Biochemist: What surface does this 81-residue minibinder cover on its target, a eukaryotic peptidylprolyl isomerase?

The target sequence is: MLSSLRSSRALQSTLVQCFKSRAASQQAAMGVTVETINGQNGDQATYPKKGQTVSVHYTGTLTDGTKFDSSRDRGKPFQFKIGAGEVIKGWDEGVAQMSLGQRATLTCSPDYAYGKKGHPGVIPPNSTLKFDVELLGMK

The starting binder is: RSPREQLRGMLAFLQEGQRQGVAAYFAPVTNFYIRQIRRRLGEERPDPAEVAQLRRNFTALAEDFVADRGEFRELLREALQ

Structure prediction before any mutation:
């Protein structure tokens, strides 16, 4: 009887997690999309909470494949406080949908990146940006 | 200021912004400009026209640093002298 109840709770937790992941992916199609790379789904249980400091590796590219930056080339993970507006909106919302150990492509529309202005010589105006992001930790 | 002095001034500004944690929001762009500045500094004779273009692009980013933290205005003025 008790083991049955524990199994039911585990199933309910798993179903809630699947629902959250699906809903987030569908909603993110308007500003940021999160697409797992090579089946590296992470633990599908531990997600960043607003105010936590997350640690990631990332590689940023334009839609034509031009790399403009990568923490992997520097060999040092990048840290930021999630949900705090410290990074572009695509990261605040996109990384929040990632579980610990997940690696995903975040495709960020201009409104969720550097907008109409861009940054001359690096990010053209109205650029969609792609980020290969791996969520390494949170604290 | 010479092209090398301009490059060093811009580099110092960007590195101070990173040290103070200014604009993690701009980190990928900041890192790009630091690499371009260092590349030009490694050249035997940096092309003044390329340094001038880099300075114009740098200035656009530097104004975003100042908008985030006004105390960077004085540092920017020093970097562009």
């Amino acid at each position: 009887m008790l083991s049955s109840l524990r199994s039911s709770r585990a199933l309910q937790s798993t179903l809630v997690q699947c629902f959250k992941s699906r809903a987030a992916s569908q909603q993110a199609a308007m500003g940021v999309t999160v697409e797992t790379i090579n089946g590296q789904n992470g633990d599908q249980a531990t997600y960043p909470k607003k105010g936590q400091t997350v640690s990631v590796h990332y590689t940023g590219t334009l839609t034509d494949g031009t790399k403009f930056d990568s923490s992997r080339d520097r060999g040092k993970p990048f840290q930021f406080k999630i949900g705090a507006g410290e990074v572009i909106k695509g990261w605040d919302e996109g990384v929040a949908q990632m579980s610990l150990g997940q690696r995903a492509t975040l495709t960020c529309s201009p409104d969720y990146a550097y907008g109409k202005k861009g940054h001359p010589g690096v990010i053209p105006p109205n650029s969609t940006l792609k980020f290969d992001v791996e969520l390494l930790g949170m604290k | 200021r010479s092209p090398r002095e301009q490059l060093r001034g811009m580099l110092a500004f960007l590195q101070e912004g990173q040290r103070q944690g200014v604009a993690a929001y701009f980190a990928p762009v900041t890192n790009f400009y630091i690499r371009q500045i260092r590349r030009r500094l490694g050249e035997e004779r940096p092309d003044p026209a390329e340094v001038a273009q880099l300075r114009r692009n740098f200035t656009a980013l530097a104004e975003d640093f100042v908008a985030d933290r006004g105390e960077f205005r004085e540092l920017l003025r020093e970097a562009l002298q």

Structural biologist: It covers the target's strand residues Y58, F68, D69 and F78, the helical R74, and loops spanning G85 to I88 and Y114 to I123. Binder helix 2 makes most of the contacts, with help from helix 3. All structures and outcomes here are computed predictions, so real binding may differ.

Biochemist: What does Y25D do in binder helix 2?

Structural biologist: It is predicted to diminish binding sharply. Y25 nestles against target E86, V87, I88 and Y114, and its backbone hydrogen-bonds to Y114 and the E86 backbone. The aspartate variant cannot be placed reliably, probably because a short, charged side chain suits this largely nonpolar pocket poorly.

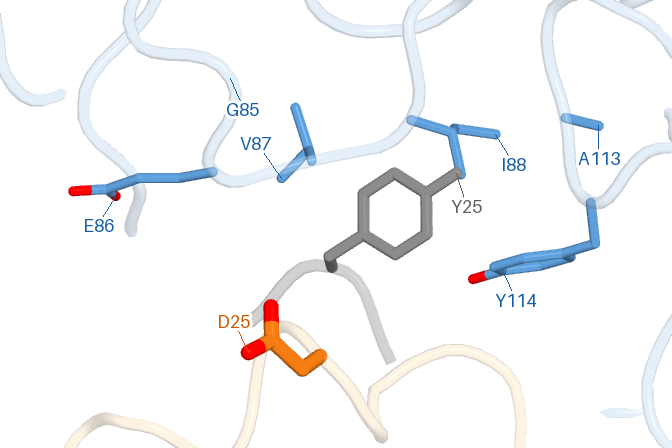
Y25D laid onto the earlier pose near target V87, I88 and Y114, with the old side chain gray, the new one orange and target residues blue. In every panel, a dashed line is a polar contact in that particular model; the text goes by what most predictions agree on, which may be fewer bonds.

Biochemist: And N31W, along the same helix?

Structural biologist: Predicted binding is reduced. N31 hydrogen-bonds to target D69, whereas the tryptophan variant's position is uncertain. A bulky ring may be unable to reproduce the small amide's bonding geometry.

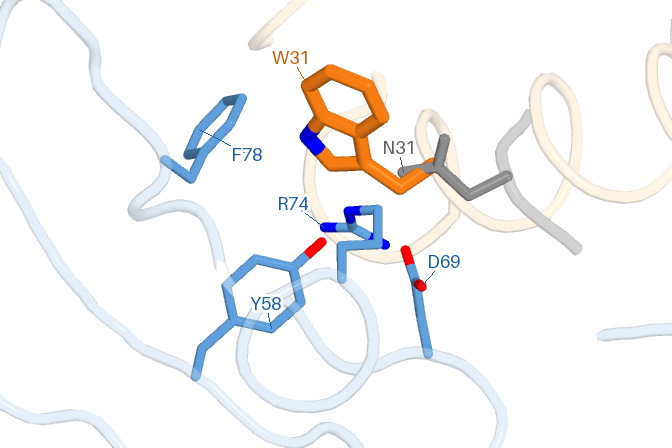
N31W beside target D69, R74 and F78.

Biochemist: What about A27R?

Structural biologist: This variant is predicted to bind far more weakly. A27, in helix 2, rests against target F78, and no dependable arrangement emerges with arginine. A methyl group presumably fits beside that ring where a long, charged chain cannot.

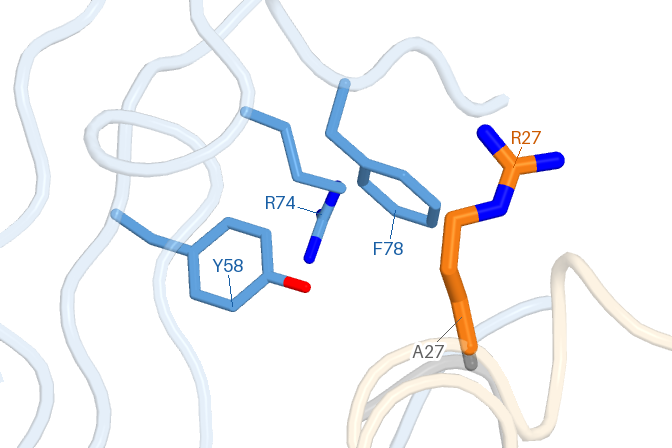
A27R laid onto the earlier pose near target Y58, R74 and F78.

Biochemist: How does F32S fare?

Structural biologist: It is predicted to boost binding and becomes the running best. Serine keeps this helix 2 position's contact with target V122. Binder A24 now meets target F78, binder V29 reaches V122, and binder Q36 hydrogen-bonds to the target's G121 backbone, although binder A60 leaves target P120. Removing the ring may let the helix settle more snugly.

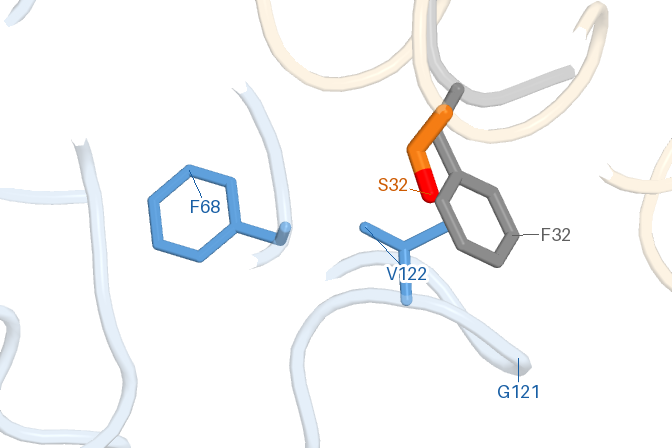
F32S beside target F68, G121 and V122.

Biochemist: With that serine in place, what does N31H do?

Structural biologist: The variant is predicted to bind more weakly. N31 both touches and hydrogen-bonds to target D69, while histidine leaves the complex uncertain. Histidine can donate a hydrogen bond too, so, as with tryptophan, shape may be the difficulty.

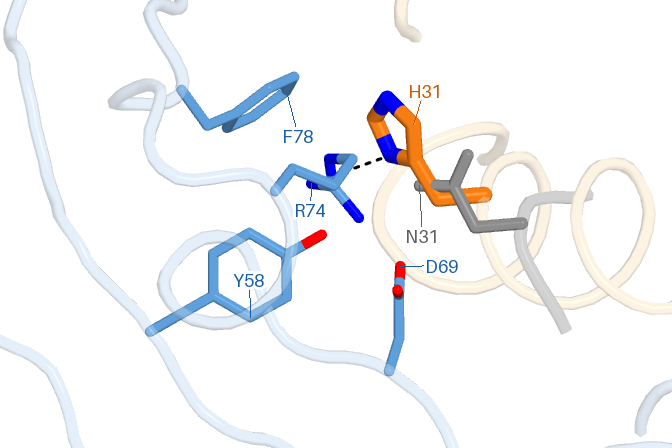
N31H near target Y58, D69 and R74.

Biochemist: What happens with L61V in binder helix 3?

Structural biologist: Predicted binding is greatly reduced. L61 only grazes target H119, and the valine variant has no reliable placement, so the contacts don't explain the drop. Perhaps leucine supports the binder's own fold.

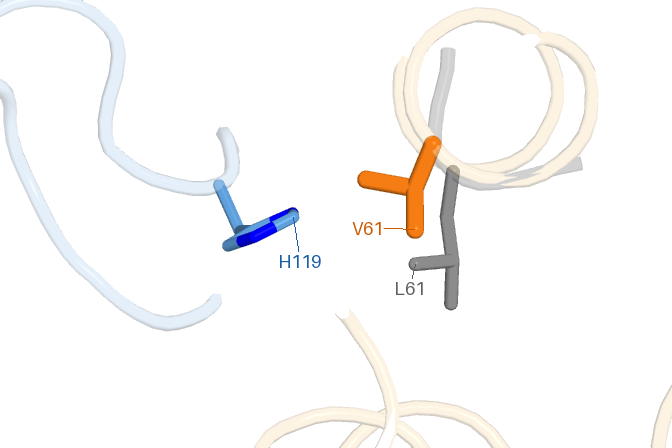
L61V laid onto the earlier pose beside target H119.

Biochemist: And V29L in helix 2?

Structural biologist: That replacement is predicted to diminish binding. V29 sits among target Y114, H119 and V122. Leucine's contacts cannot be assigned with confidence, but since it is also hydrophobic, its extra length is the likelier problem.

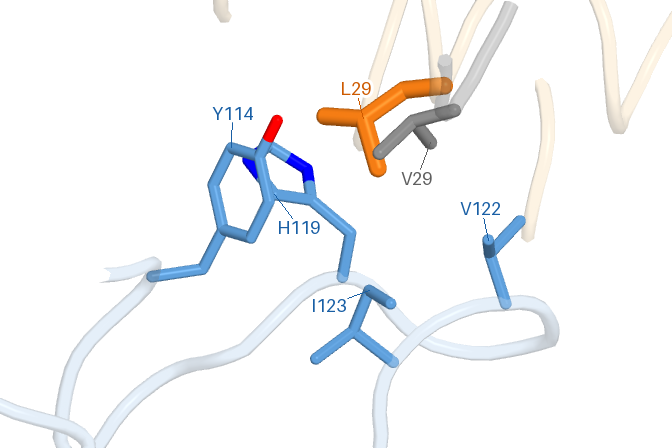
V29L among target Y114, H119, V122 and I123.

Biochemist: What does Q36V do farther along that helix?

Structural biologist: Predicted binding is reduced. Q36 hydrogen-bonds to the backbone of target G121. The variant's pose is unclear, but valine's side chain cannot make that bond, which may account for the loss.

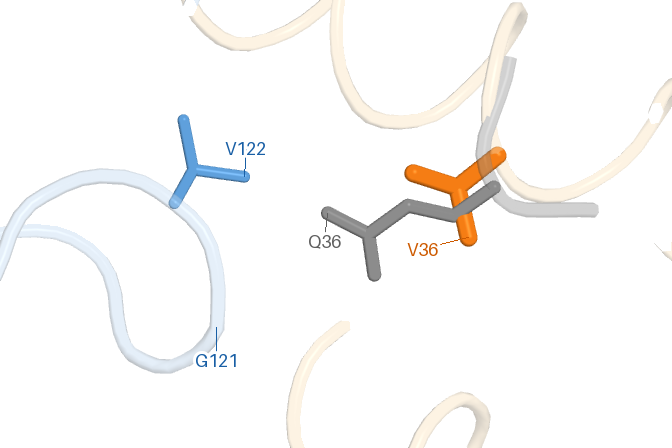
Q36V beside target G121 and V122.

Biochemist: And Q36Y?

Structural biologist: It is predicted to bind much more weakly, and no trustworthy pose emerges. Tyrosine has a hydroxyl, but its rigid ring probably cannot present it to target G121 the way flexible glutamine presents its amide.

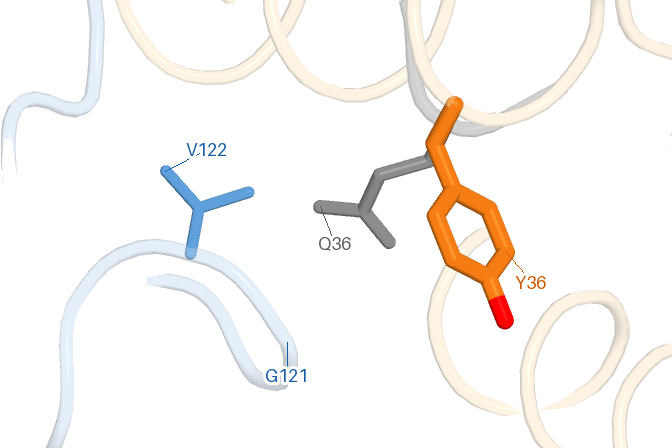
Q36Y laid onto the earlier pose near target G121 and V122.

Biochemist: How about S32R?

Structural biologist: Predicted binding falls steeply. S32 lies against target V122, and with arginine the binder's placement becomes doubtful. Together with the phenylalanine comparison, this suggests that a large side chain is unwelcome here.

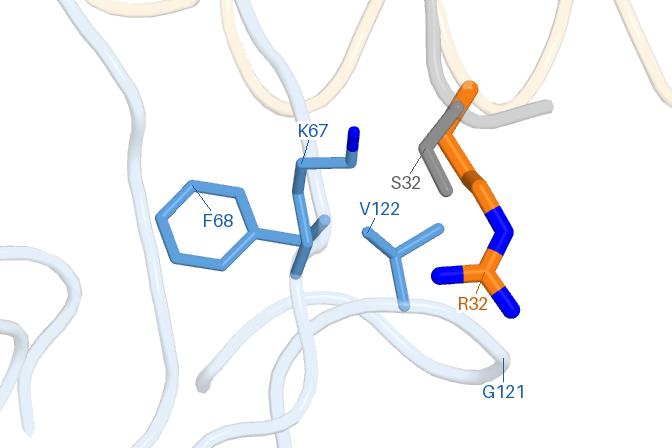
S32R near target K67, F68 and V122.

Biochemist: What comes of A24D in helix 2?

Structural biologist: Predicted binding is essentially unchanged, so alanine stays. Aspartate keeps alanine's contact with target F78 and adds target E86, bringing like charges together. Binder Y25 also gains packing against E86, while binder N31 shifts its packing from target D69 to R74. The gains and costs may cancel.

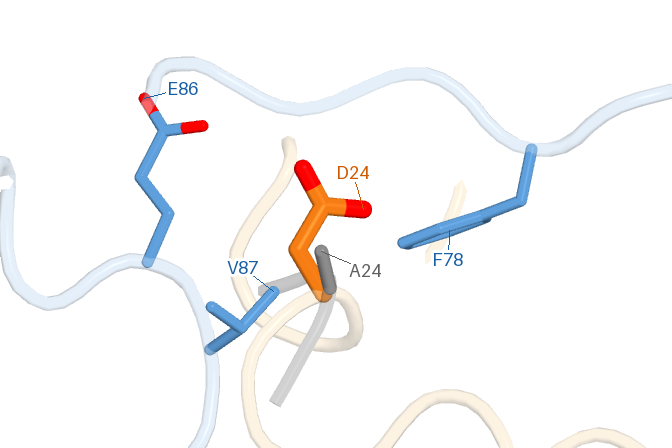
A24D beside target F78, E86 and V87.

Biochemist: What does Y25D do now that the binder carries F32S?

Structural biologist: Again it is predicted to diminish binding severely. Tyrosine here lies against target V87, I88 and Y114 with its backbone hydrogen bonds intact, while aspartate yields no credible complex. The pocket seems to prefer the ring in either background.

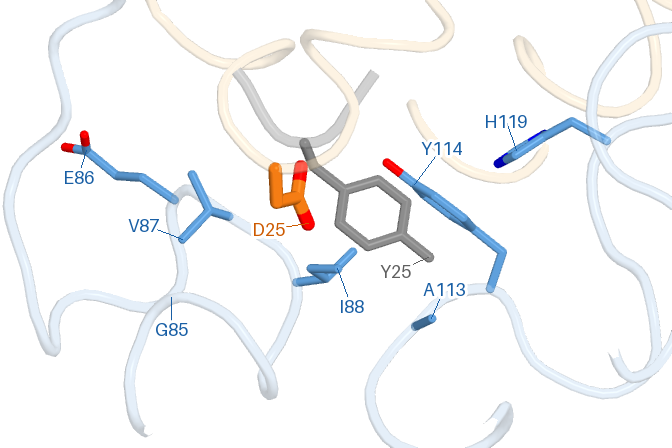
Y25D among target E86, V87, I88 and Y114.

Biochemist: And next door, F26L?

Structural biologist: This variant is predicted to bind far more tightly, making F26L+F32S the running best. Phenylalanine touches target H119, whereas leucine reaches both H119 and Y114. Its branched shape may fit them better, even though binder A24 loses target F78 and binder Y25 loses target I88.

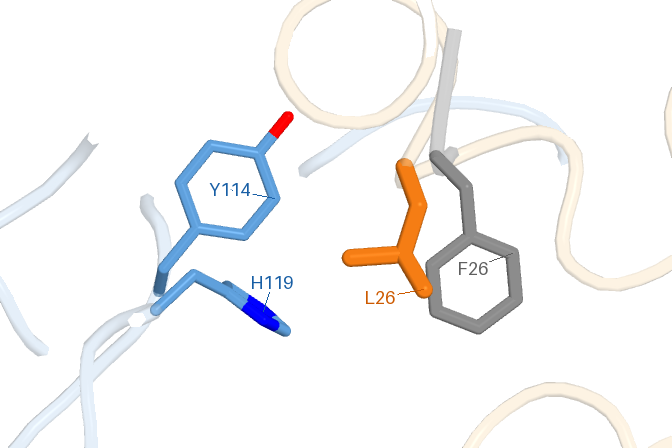
F26L beside target Y114 and H119.

Biochemist: What about Y33I, also in helix 2?

Structural biologist: Predicted binding is improved, and Y33I joins the running best. Isoleucine gives up tyrosine's hydrogen bond to the target's P120 backbone but still touches target V122, and binder A60 regains contact with P120. A compact hydrophobic side chain may let helix 3 approach that loop.

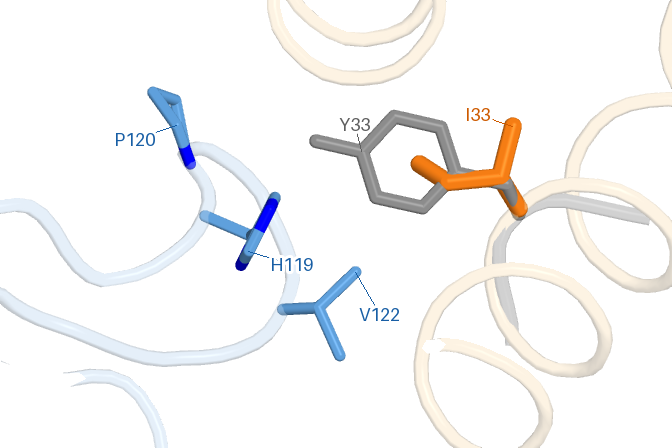
Y33I near target H119, P120 and V122.

Biochemist: How does P28K compare?

Structural biologist: It is predicted to diminish binding greatly. P28, in helix 2, tucks against target F68 and D69, while the lysine variant cannot be positioned with confidence. This aromatic-lined hollow probably suits a compact ring better than a long, charged chain, despite the nearby aspartate.

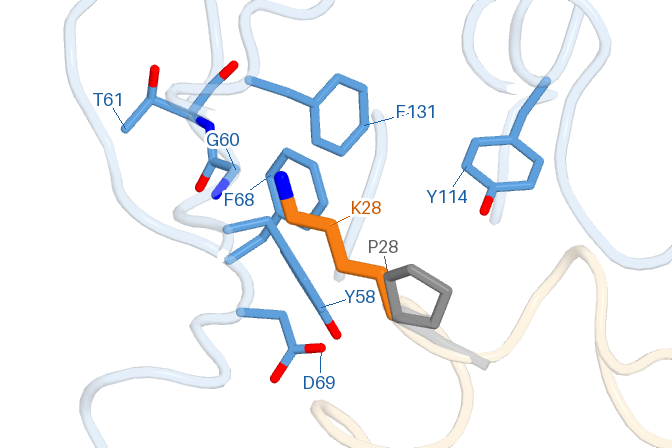
P28K laid onto the earlier pose near target Y58, F68, D69 and Y114.

Biochemist: What does D64L do in helix 3?

Structural biologist: The variant is predicted to bind far more weakly. D64 forms a salt bridge with target K117, whereas leucine merely brushes target H119. Binder N31 also loses its hydrogen bond to target D69. Both polar losses plausibly contribute.

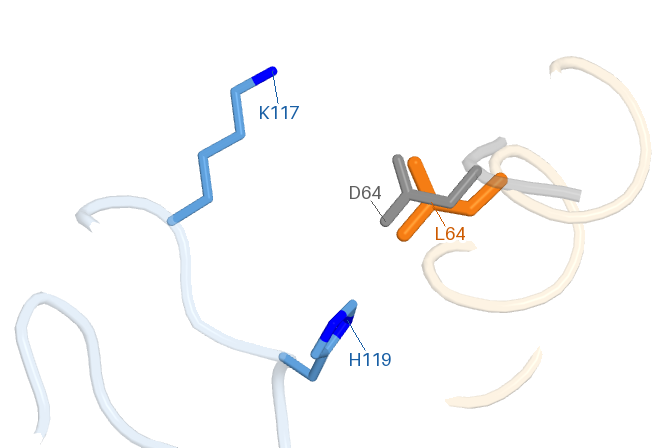
D64L beside target K117 and H119.

Biochemist: And G70P in binder helix 4?

Structural biologist: Predicted binding stays about the same, and the replacement is not carried forward. Neither glycine nor proline makes a lasting contact with the target, which probably explains the indifference.

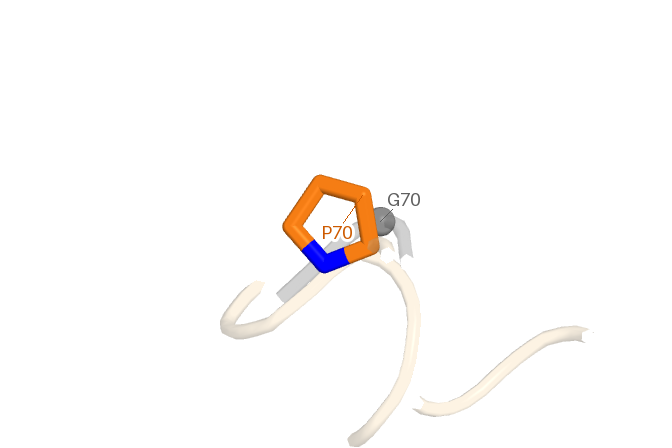
G70P, with no target residue close enough to be drawn.

Biochemist: What happens with S32L?

Structural biologist: Predicted binding is strongly reduced. Leucine keeps serine's contact with target V122 and adds target F68, but binder Q36 loses its hydrogen bond to the target's G121 backbone. That bond is also absent with phenylalanine here, so bulk may hold the helix away from the loop.

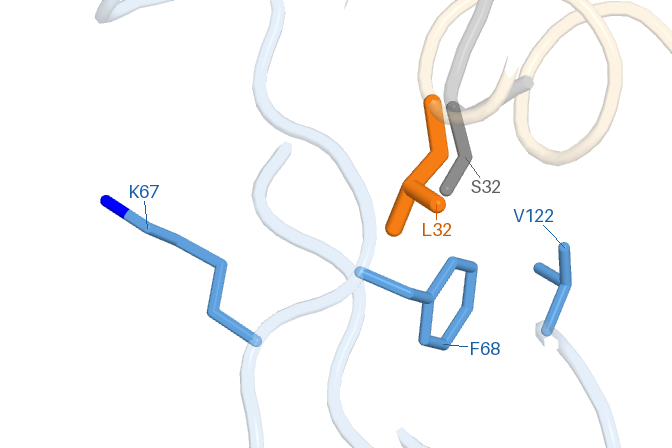
S32L near target K67, F68 and V122.

Biochemist: Which design comes out best overall?

Structural biologist: F26L+F32S+Y33I, which has a confidently modelled interface and is predicted to bind far more tightly than the start.

Its sequence is: RSPREQLRGMLAFLQEGQRQGVAAYLAPVTNSIIRQIRRRLGEERPDPAEVAQLRRNFTALAEDFVADRGEFRELLREALQ

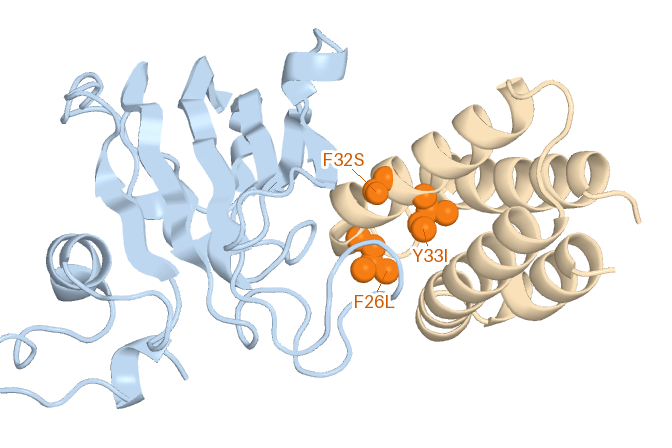
The whole final complex, with the target pale blue, the binder pale orange and the F26L+F32S+Y33I side chains as orange spheres.

Biochemist: So what does this target want from a binder?

Structural biologist: The predictions favor a closely fitted, mostly nonpolar face on helix 2. That means tyrosine at binder position 25 against target V87 and Y114, leucine at 26 and valine at 29 against target Y114 and H119, alanine at 27 by target F78, and proline at 28 by target F68. Beside target V122, they favor small serine at 32 and isoleucine at 33.

Around that face, they favor polar partners: binder N31 for target D69, binder Q36 for the target's G121 backbone, and binder D64 for target K117. Binder R35 also forms a salt bridge with D69, though no variant tests it.

On the binder, the predictions argue against aspartate at 25, long charged chains at 27 or 28, extra bulk at 29, 31 or 32, valine or tyrosine at 36, shortening L61, and trading the charge at 64 for leucine.